Tuning an antibody Fv against malonate decarboxylase acyl carrier protein

The target is malonate decarboxylase acyl carrier protein from Pseudomonas fluorescens.

Target sequence: METLSFEFPAGQPGRGRALVGCVGSGDLEVLLEPGQPGKLSIQVQTSVNGSASRWQHLFERLFDGQTPPALLIDIHDFGATPGVVRLRLEQGFEEIGHD

Starting Fv, numbered sequentially along each chain: VH: QVQLVQSGAEVKKPGASVKVSCKGSGYDFERYFMHWVRQAPGQRLEWIGEIFPNRGRIKYNQKFKGRVTLTVDISASTAYMELSSLRSEDTAVYYCARLETHGRKQYFDIWGQGTLVTVSS VL: DVVMTQSPLSLPVTPGEPASISCRSSQSLVLSKSYSLLNWYLQKPGQSPQLLIYGASNRASGVPDRFSGSGSGTDFTLKISRVEAEDVGVYYCMQALYLPYTFGQGTKVEIK

Backbone model:
């Protein structure tokens, strides 16, 4: 398991908490919690070594042109594809009431 | 059958510590937050803290300022709450409770039976 | 901490009559749009608390339809359309948007 950390600009802190996904092969589990104002912090614990740049590019595209809420996002990944990662993150944002 | 079974009542002197156990069964123990809540005689319910066994994520009510320690033993499906430097006002029934978090839910769906802790000189 | 205030604190009722319990929070409990993270619990004599209402207005599984919740933001109401003997106990509102989670003082419902 490799642990990666990412930070992005964000707006006001999100409210609420969400736990989505699962720790099965080809999926991920995502915990979303309120974070510090101005900062979206993402921690990824992944079974796929050497994937830091792939995660960075995925998050950059996901948040391009957006000001997400300030959150702490804790991801446990077991080889999810970029499409599955996007699905789980979008599900998490919806569950915490990001509108 | 999902249930939470707590350890038995305890009588302690001021300054001592108490460790209450909460065994979960009938569900995937590590995938749910476990919370601790207490109720002193004639008082409202009071949140103590939470632990997520899957991630070791722990949060405490600041009221307890380092006197409380939450732990889990995943292989035994058991959560523990330890409260130190006991005072008479810590006399209460202590509950464990499972948090349901899916689908915008944030509520305690399963509660333990409660553990009475009495602190007296 | 979010302060939760219930009214009344004691509610003697005649069986078959309606009952209403008010809960007010010191901060808005809105998660999104009209969804508020306010729950109601009943603690029957000698028992652990049990969930009645979640998200202000949703009945938990197995809860009779004589129980209903309403309200949004900071003001919430639990209603029992026809009180039965089995409904005695202490009712608590709880906010679940901010940590620490906080409870109201409780409303003791008893048969007079």
């Amino acid at each position: 398991m490799e642990t990666l950390s990412f930070e992005f600009p964000a707006g006001q802190p999100g409210r609420g908490r969400a736990l989505v996904g699962c720790v099965g092969s080809g999926d991920l589990e995502v915990l979303l919690e309120p974070g510090q104002p101005g900062k979206l912090s993402i921690q990824v614990q992944t079974s796929v070594n050497g994937s830091a740049s792939r995660w960075q590019h995925l998050f950059e595209r996901l948040f391009d042109g957006q000001t997400p809420p300030a959150l702490l996002i804790d991801i446990h990944d077991f080889g999810a594809t970029p499409g599955v990662v996007r699905l789980r993150l979008e599900q998490g944002f919806e569950e915490i009431g990001h509108d | 059958q999902v249930q939470l079974v707590q350890s038995g009542a305890e009588v302690k002197k001021p300054g001592a510590s108490v460790k209450v156990s909460c065994k979960g069964s009938g569900y995937d123990f590590e995938r749910y937050f476990m919370h601790w809540v207490r109720q002193a005689p004639g008082q409202r319910l009071e949140w103590i803290g939470e632990i997520f066994p899957n991630r070791g994520r722990i949060k405490y009510n600041q009221k307890f300022k380092g006197r409380v320690t939450l732990t889990v033993d995943i292989s035994a499906s058991t959560a523990y709450m330890e409260l130190s430097s006991l005072r008479s006002e810590d006399t209460a029934v202590y509950y464990c409770a499972r948090l349901e978090t899916h689908g915008r839910k944030q509520y305690f769906d399963i509660w333990g039976q409660g553990t009475l802790v009495t602190v007296s000189s | 901490d979010v302060v939760m205030t219930q009214s009344p604190l004691s509610l003697p009722v005649t069986p078959g009559e309606p009952a209403s319990i008010s809960c007010r929070s010191s901060q808005s409990l809105v998660l999104s749009k009209s969804y508020s993270l306010l729950n109601w619990y009943l603690q029957k004599p000698g028992q652990s608390p049990q969930l009645l209402i979640y998200g202000a207005s949703n009945r938990a599984s197995g809860v009779p339809d004589r129980f209903s919740g309403s309200g949004s933001g900071t003001d919430f109401t639990l209603k029992i359309s026809r009180v039965e003997a089995e409904d005695v106990g202490v009712y608590y509102c709880m906010q679940a948007l901010y940590l620490p989670y906080t409870f109201g003082q409780g409303t003791k419902v008893e048969i007079k």

All structures and outcomes here are computed predictions, with no experiment to confirm them.

Q: Is R to Q at VH position 31 an upgrade over the starting baseline?

A: No, it is a predicted downgrade. Arginine forms a salt bridge with target E29, whereas neutral glutamine only grazes target L19 and E29. VH R55 also loses its bridge to that glutamate. Giving up both charge pairs with little packing in return probably explains the decline.

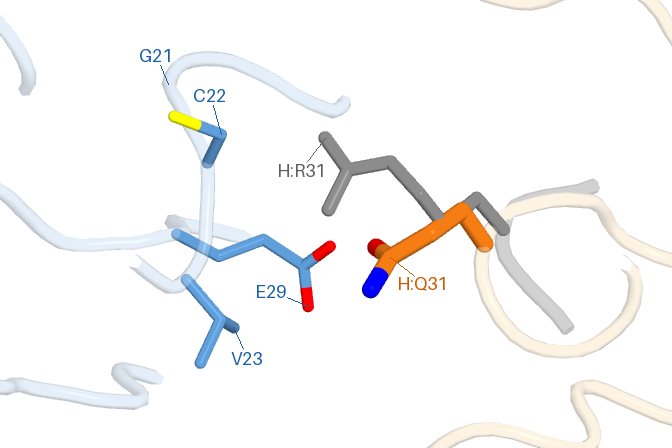
R to Q at VH position 31, with the old side chain gray, the new one orange, and target residues including V23 and E29 blue. Here and below, any dashes link polar atoms that lie close in one sampled model; some don't hold up in repeat predictions, and the text doesn't count them.

Q: I'm tempted to drop G to P at VH position 103. Would I miss a better binder?

A: No, drop it; predicted binding falls sharply. Glycine only brushes target E95, yet the proline design has no reliable pose. This CDR-H3 position may need backbone freedom that proline's ring denies.

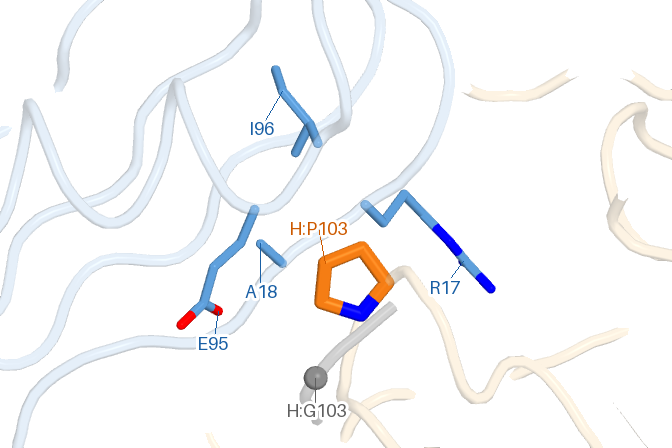
G to P at VH position 103 near target R17 and E95, with the old binder laid onto the new pose.

Q: I'm worried R to K at VH position 104 might wreck binding. Should I be?

A: No, it seems to leave predicted binding alone. Arginine hydrogen-bonds to the backbone of target E94 and rests against E95. Lysine lies against both and forms a salt bridge with E94, apparently an even trade. The baseline keeps arginine.

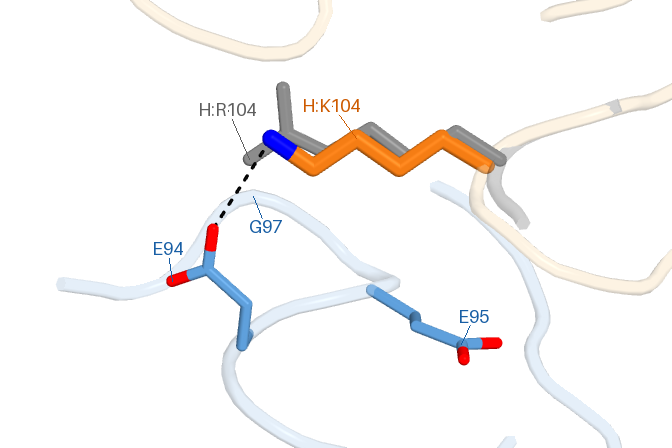
R to K at VH position 104, beside target E94 and E95.

Q: Is L to F at VL position 31 an upgrade over the baseline?

A: No, it is a predicted sideways move. Leucine contacts target I96, and the larger ring also reaches R15, G16 and R17. However, VH F52 and R55 lose contacts, which may cancel the gain. Leucine stays.

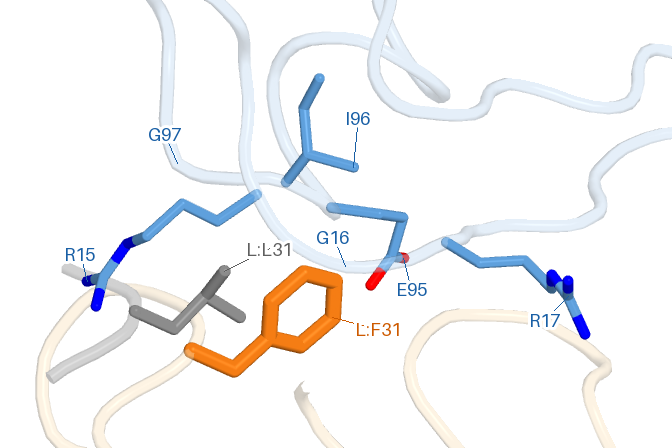
L to F at VL position 31, with target R15, G16, R17 and I96.

Q: Would dropping R to N at VH position 104 mean missing a better binder?

A: Yes, keep it; it is predicted to bind better and becomes the baseline. Arginine's hydrogen bond to the target E94 backbone gives way to bonds with both the backbone and side chain of E95. VH G103 also gains a backbone hydrogen bond with target L19. The short amide may let the loop sit more snugly.

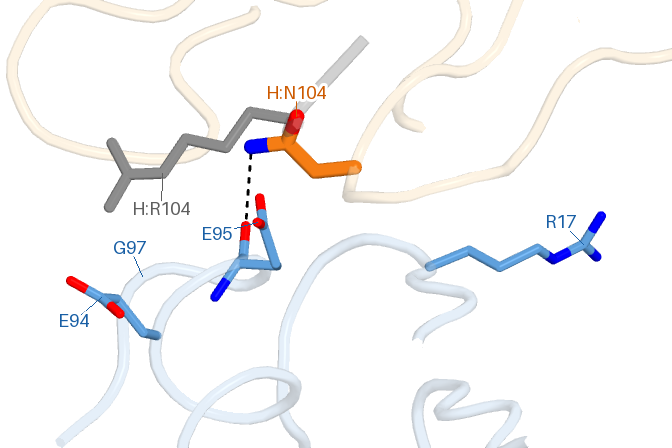
R to N at VH position 104, beside target E94 and E95.

Q: Should I worry that E to D at VH position 50 might wreck binding?

A: Yes, binding is predicted to worsen greatly. Glutamate forms a salt bridge with target R17, despite lying near the like-charged target E33. Aspartate is one carbon shorter and may not reach, though without a trustworthy pose that remains a guess.

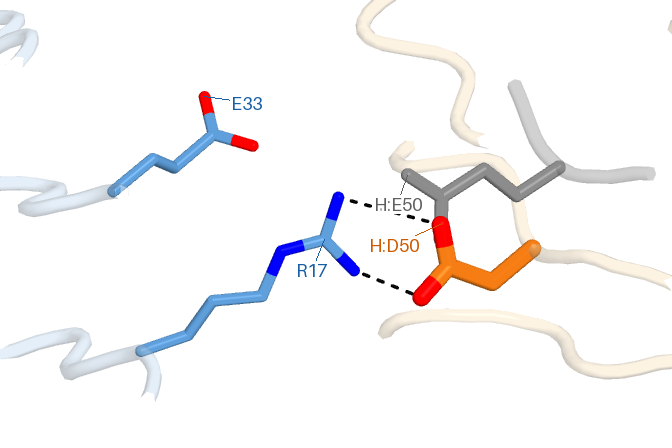
E to D at VH position 50, with target R17 and E33.

Q: Is a design with three VH edits, R to H at position 31, K to Y at position 59 and Q to W at position 106, an upgrade?

A: Yes, it is a predicted upgrade, and all three enter the baseline. VH H31 still touches target V23 but loses the bridge to E29. VH Y59 makes no lasting contact, giving up a bridge to target E33 while removing a positive charge near R17. VH W106 lies against target R17 and A18, where glutamine contacts R17 and bonds to its backbone. Reduced repulsion and broader packing may both help, but no edit can take sole credit.

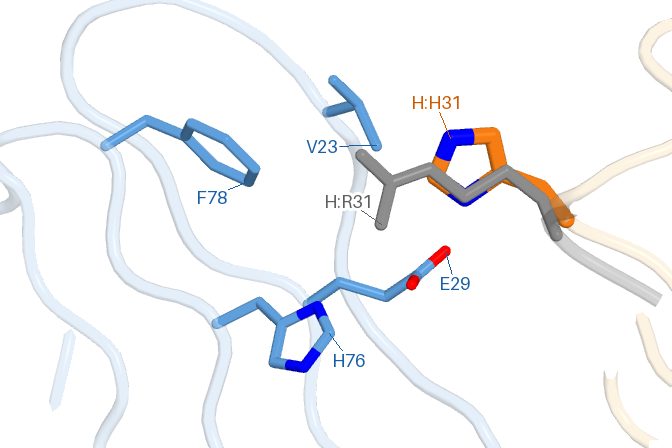
R to H at VH position 31, near target V23 and E29.

Q: I'm tempted to skip T to L at VH position 101. Would I miss a better binder?

A: No, skip it; modelled binding declines. Leucine presses against target L19, which threonine only skims. But VH N104 loses its bond to the target E95 backbone, and VH W106 leaves target A18. The extra bulk may unsettle these loop neighbours.

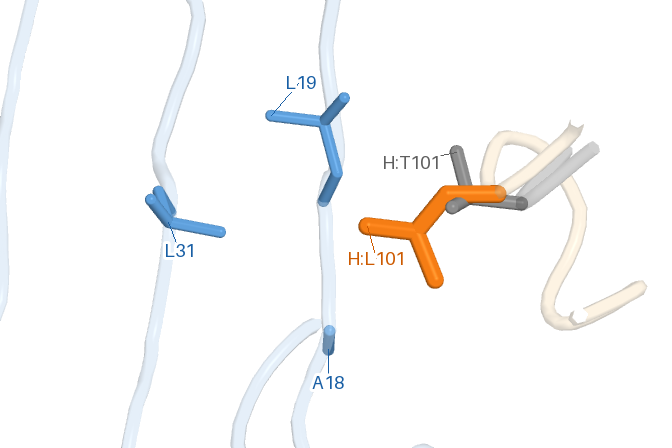
T to L at VH position 101, beside target A18 and L19.

Q: I'm worried W to T at VH position 106 might wreck binding. Should I be?

A: Yes, binding is expected to be far weaker. Tryptophan covers target R17 and A18, while little threonine holds no stable contact. VH N104 also loses contacts with target E95. The broad ring probably both fills this space and steadies the loop.

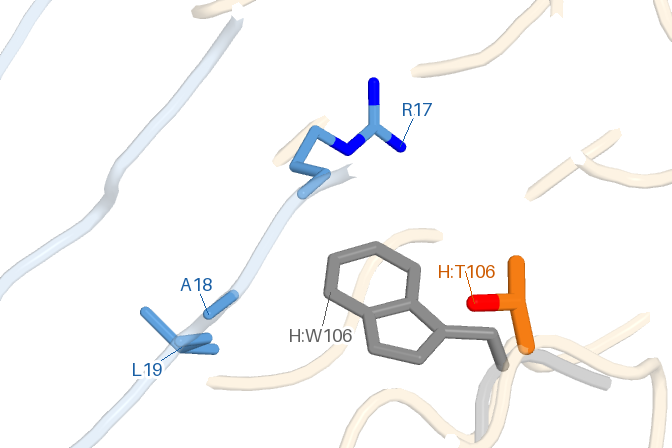
W to T at VH position 106, with target R17, A18 and L19.

Q: Is it an upgrade to combine H to Y at position 31, R to F at position 55 and L to S at position 99, all in VH?

A: No, predicted binding is about level, and the baseline stands. VH Y31 keeps the contact with target V23, and VH S99 loses only a faint touch on target R17. VH F55 trades arginine's salt bridges and backbone bonds with target E29 and D74 for wider packing across E29, L31, D74, I75 and H76. That coverage may compensate, though the edits cannot be separated.

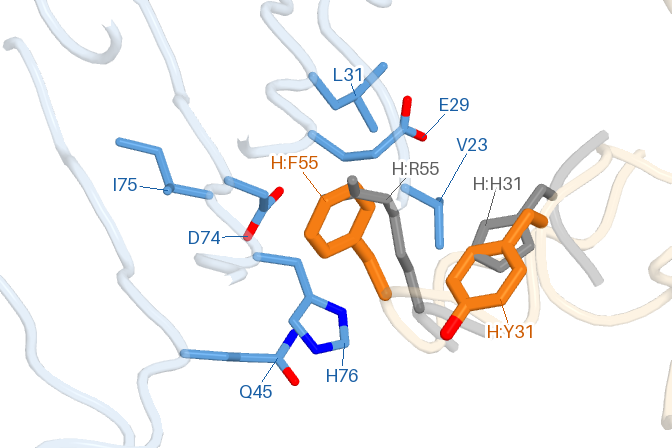
R to F at VH position 55 and H to Y at VH position 31, with target V23, E29, D74 and H76.

Q: Would I miss a better binder by dropping the design with L to Y at VH position 99, T to M at VH position 101 and L to D at VL position 97?

A: No, drop it; computed binding declines. VH Y99 still only grazes target R17, while VH M101 spreads across target R17, A18 and L19. VL D97 keeps its contact with target R15 and adds a salt bridge. Lost contacts from VH W106 to target R17 and from VH N104 to the target E95 backbone may outweigh these gains.

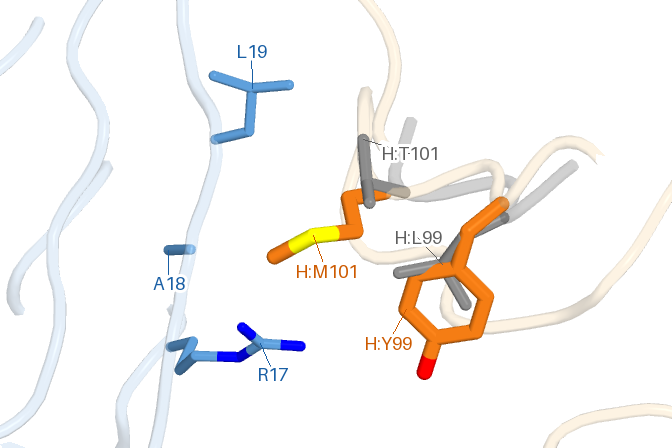
T to M at VH position 101 and L to Y at VH position 99, with target R17, A18 and L19.

Q: Should I worry about combining T to L at VH position 101, N to G at VH position 104 and L to K at VL position 31?

A: Yes, predicted binding worsens sharply. VH L101 meets target R17, and VH W106 loses its packing there and on A18. VH G104, lacking the amide, scarcely reaches target E95. VL K31 swaps packing against target I96 for a bond to the E95 backbone. A disrupted CDR-H3 is a plausible cause, but the blame cannot be divided.

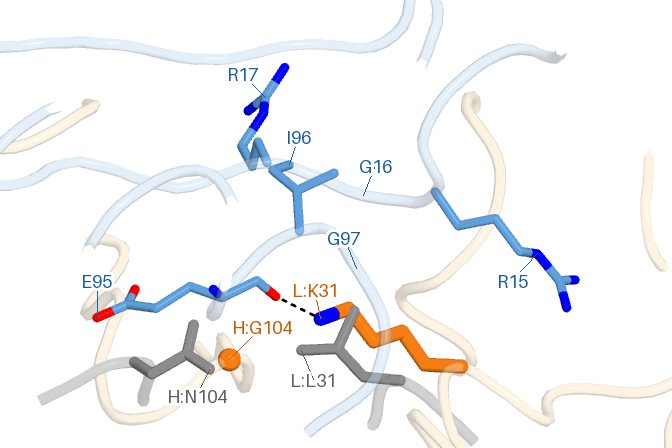
L to K at VL position 31 and N to G at VH position 104, with target R17, E95 and I96.

Q: Is L to E at VL position 31 an upgrade over the baseline?

A: No, it is modelled as a sideways move. Packing against target I96 gives way to contact with G16 and backbone hydrogen bonds to R15 and G97. Lost polar contacts with target E94 and E95 may offset these. The baseline keeps leucine.

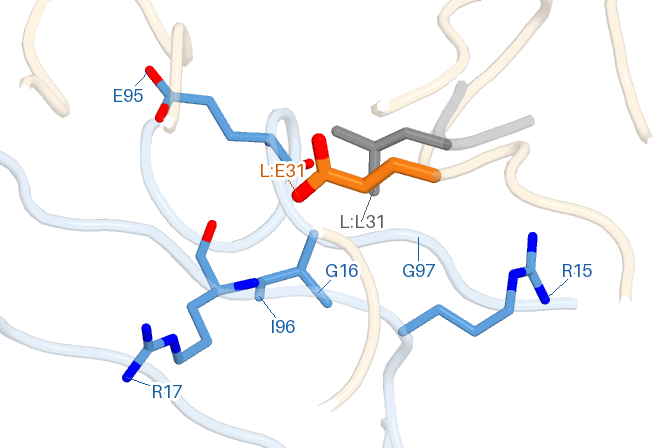
L to E at VL position 31, near target R15, G16, I96 and G97.

Q: I'm tempted to drop R to N at VH position 55. Would that cost me a better binder?

A: No, predicted binding falls steeply. Arginine spans the acidic target residues E29 and D74 and leans on L31 and H76. Asparagine only brushes target L31 and D74. It likely suffers from having neither arginine's charge and reach nor phenylalanine's broad surface.

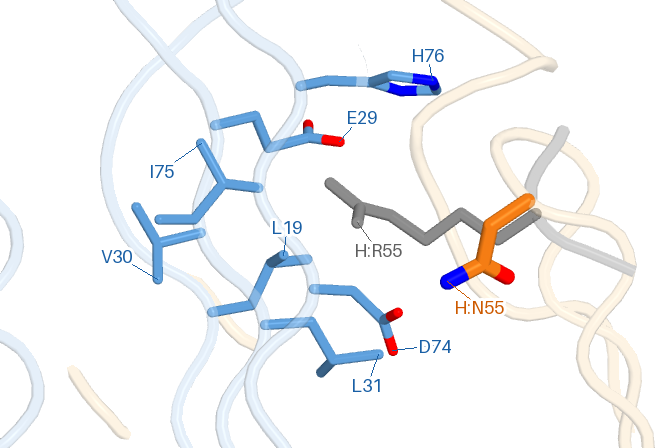
R to N at VH position 55, with target E29, L31, D74 and H76.

Q: I'm worried S to Q at VL position 32 might wreck binding. Should I be?

A: No, it is expected to enhance binding slightly, and it joins the baseline. Serine rests against target G97, whereas glutamine hydrogen-bonds to the backbone of target E94 and E95. Its longer reach seems to suit this helix end, although VL K33 loses a salt bridge with target E94.

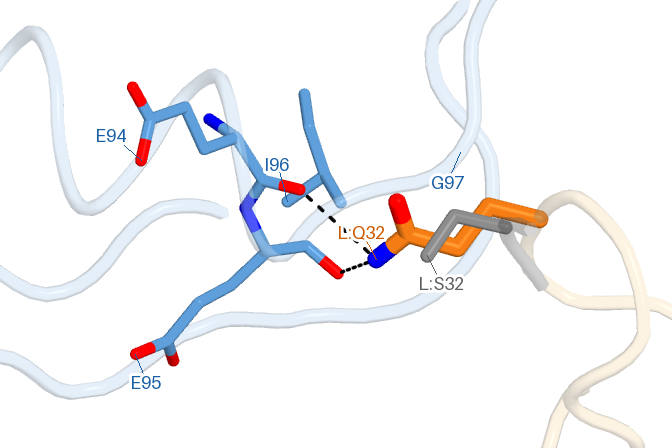
S to Q at VL position 32, beside target E94, E95 and G97.

The best design carries VH H31, Y59, N104 and W106 with VL Q32, and is predicted to bind far better than the start.

Final sequence: VH: QVQLVQSGAEVKKPGASVKVSCKGSGYDFEHYFMHWVRQAPGQRLEWIGEIFPNRGRIYYNQKFKGRVTLTVDISASTAYMELSSLRSEDTAVYYCARLETHGNKWYFDIWGQGTLVTVSS VL: DVVMTQSPLSLPVTPGEPASISCRSSQSLVLQKSYSLLNWYLQKPGQSPQLLIYGASNRASGVPDRFSGSGSGTDFTLKISRVEAEDVGVYYCMQALYLPYTFGQGTKVEIK

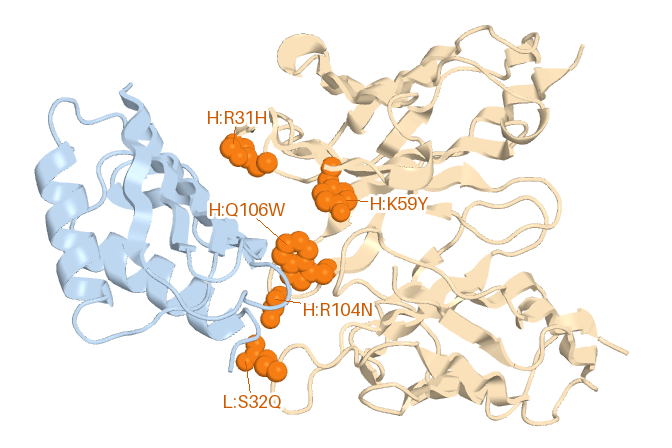
The final complex, with the target pale blue, the binder pale orange and the edited side chains as orange spheres.

The predictions favor a large side chain at VH position 55 across the target's strands: arginine pairs with target E29 and D74, and phenylalanine appears tolerable alongside other edits. Around target R17, they favor glutamate at VH position 50 and a broad tryptophan ring at VH position 106. At the target's helix end, E94 and E95, they favor amides that bond to backbone, namely VH N104 and, more modestly, VL Q32. VL position 31 is permissive, accepting leucine, phenylalanine or glutamate.

They disfavor proline at VH position 103, extra bulk at VH position 101, glutamine in place of arginine at VH position 31, and short replacements at VH positions 50, 55 and 106. New contacts seem to offer little when they loosen the hold of VH N104 and W106.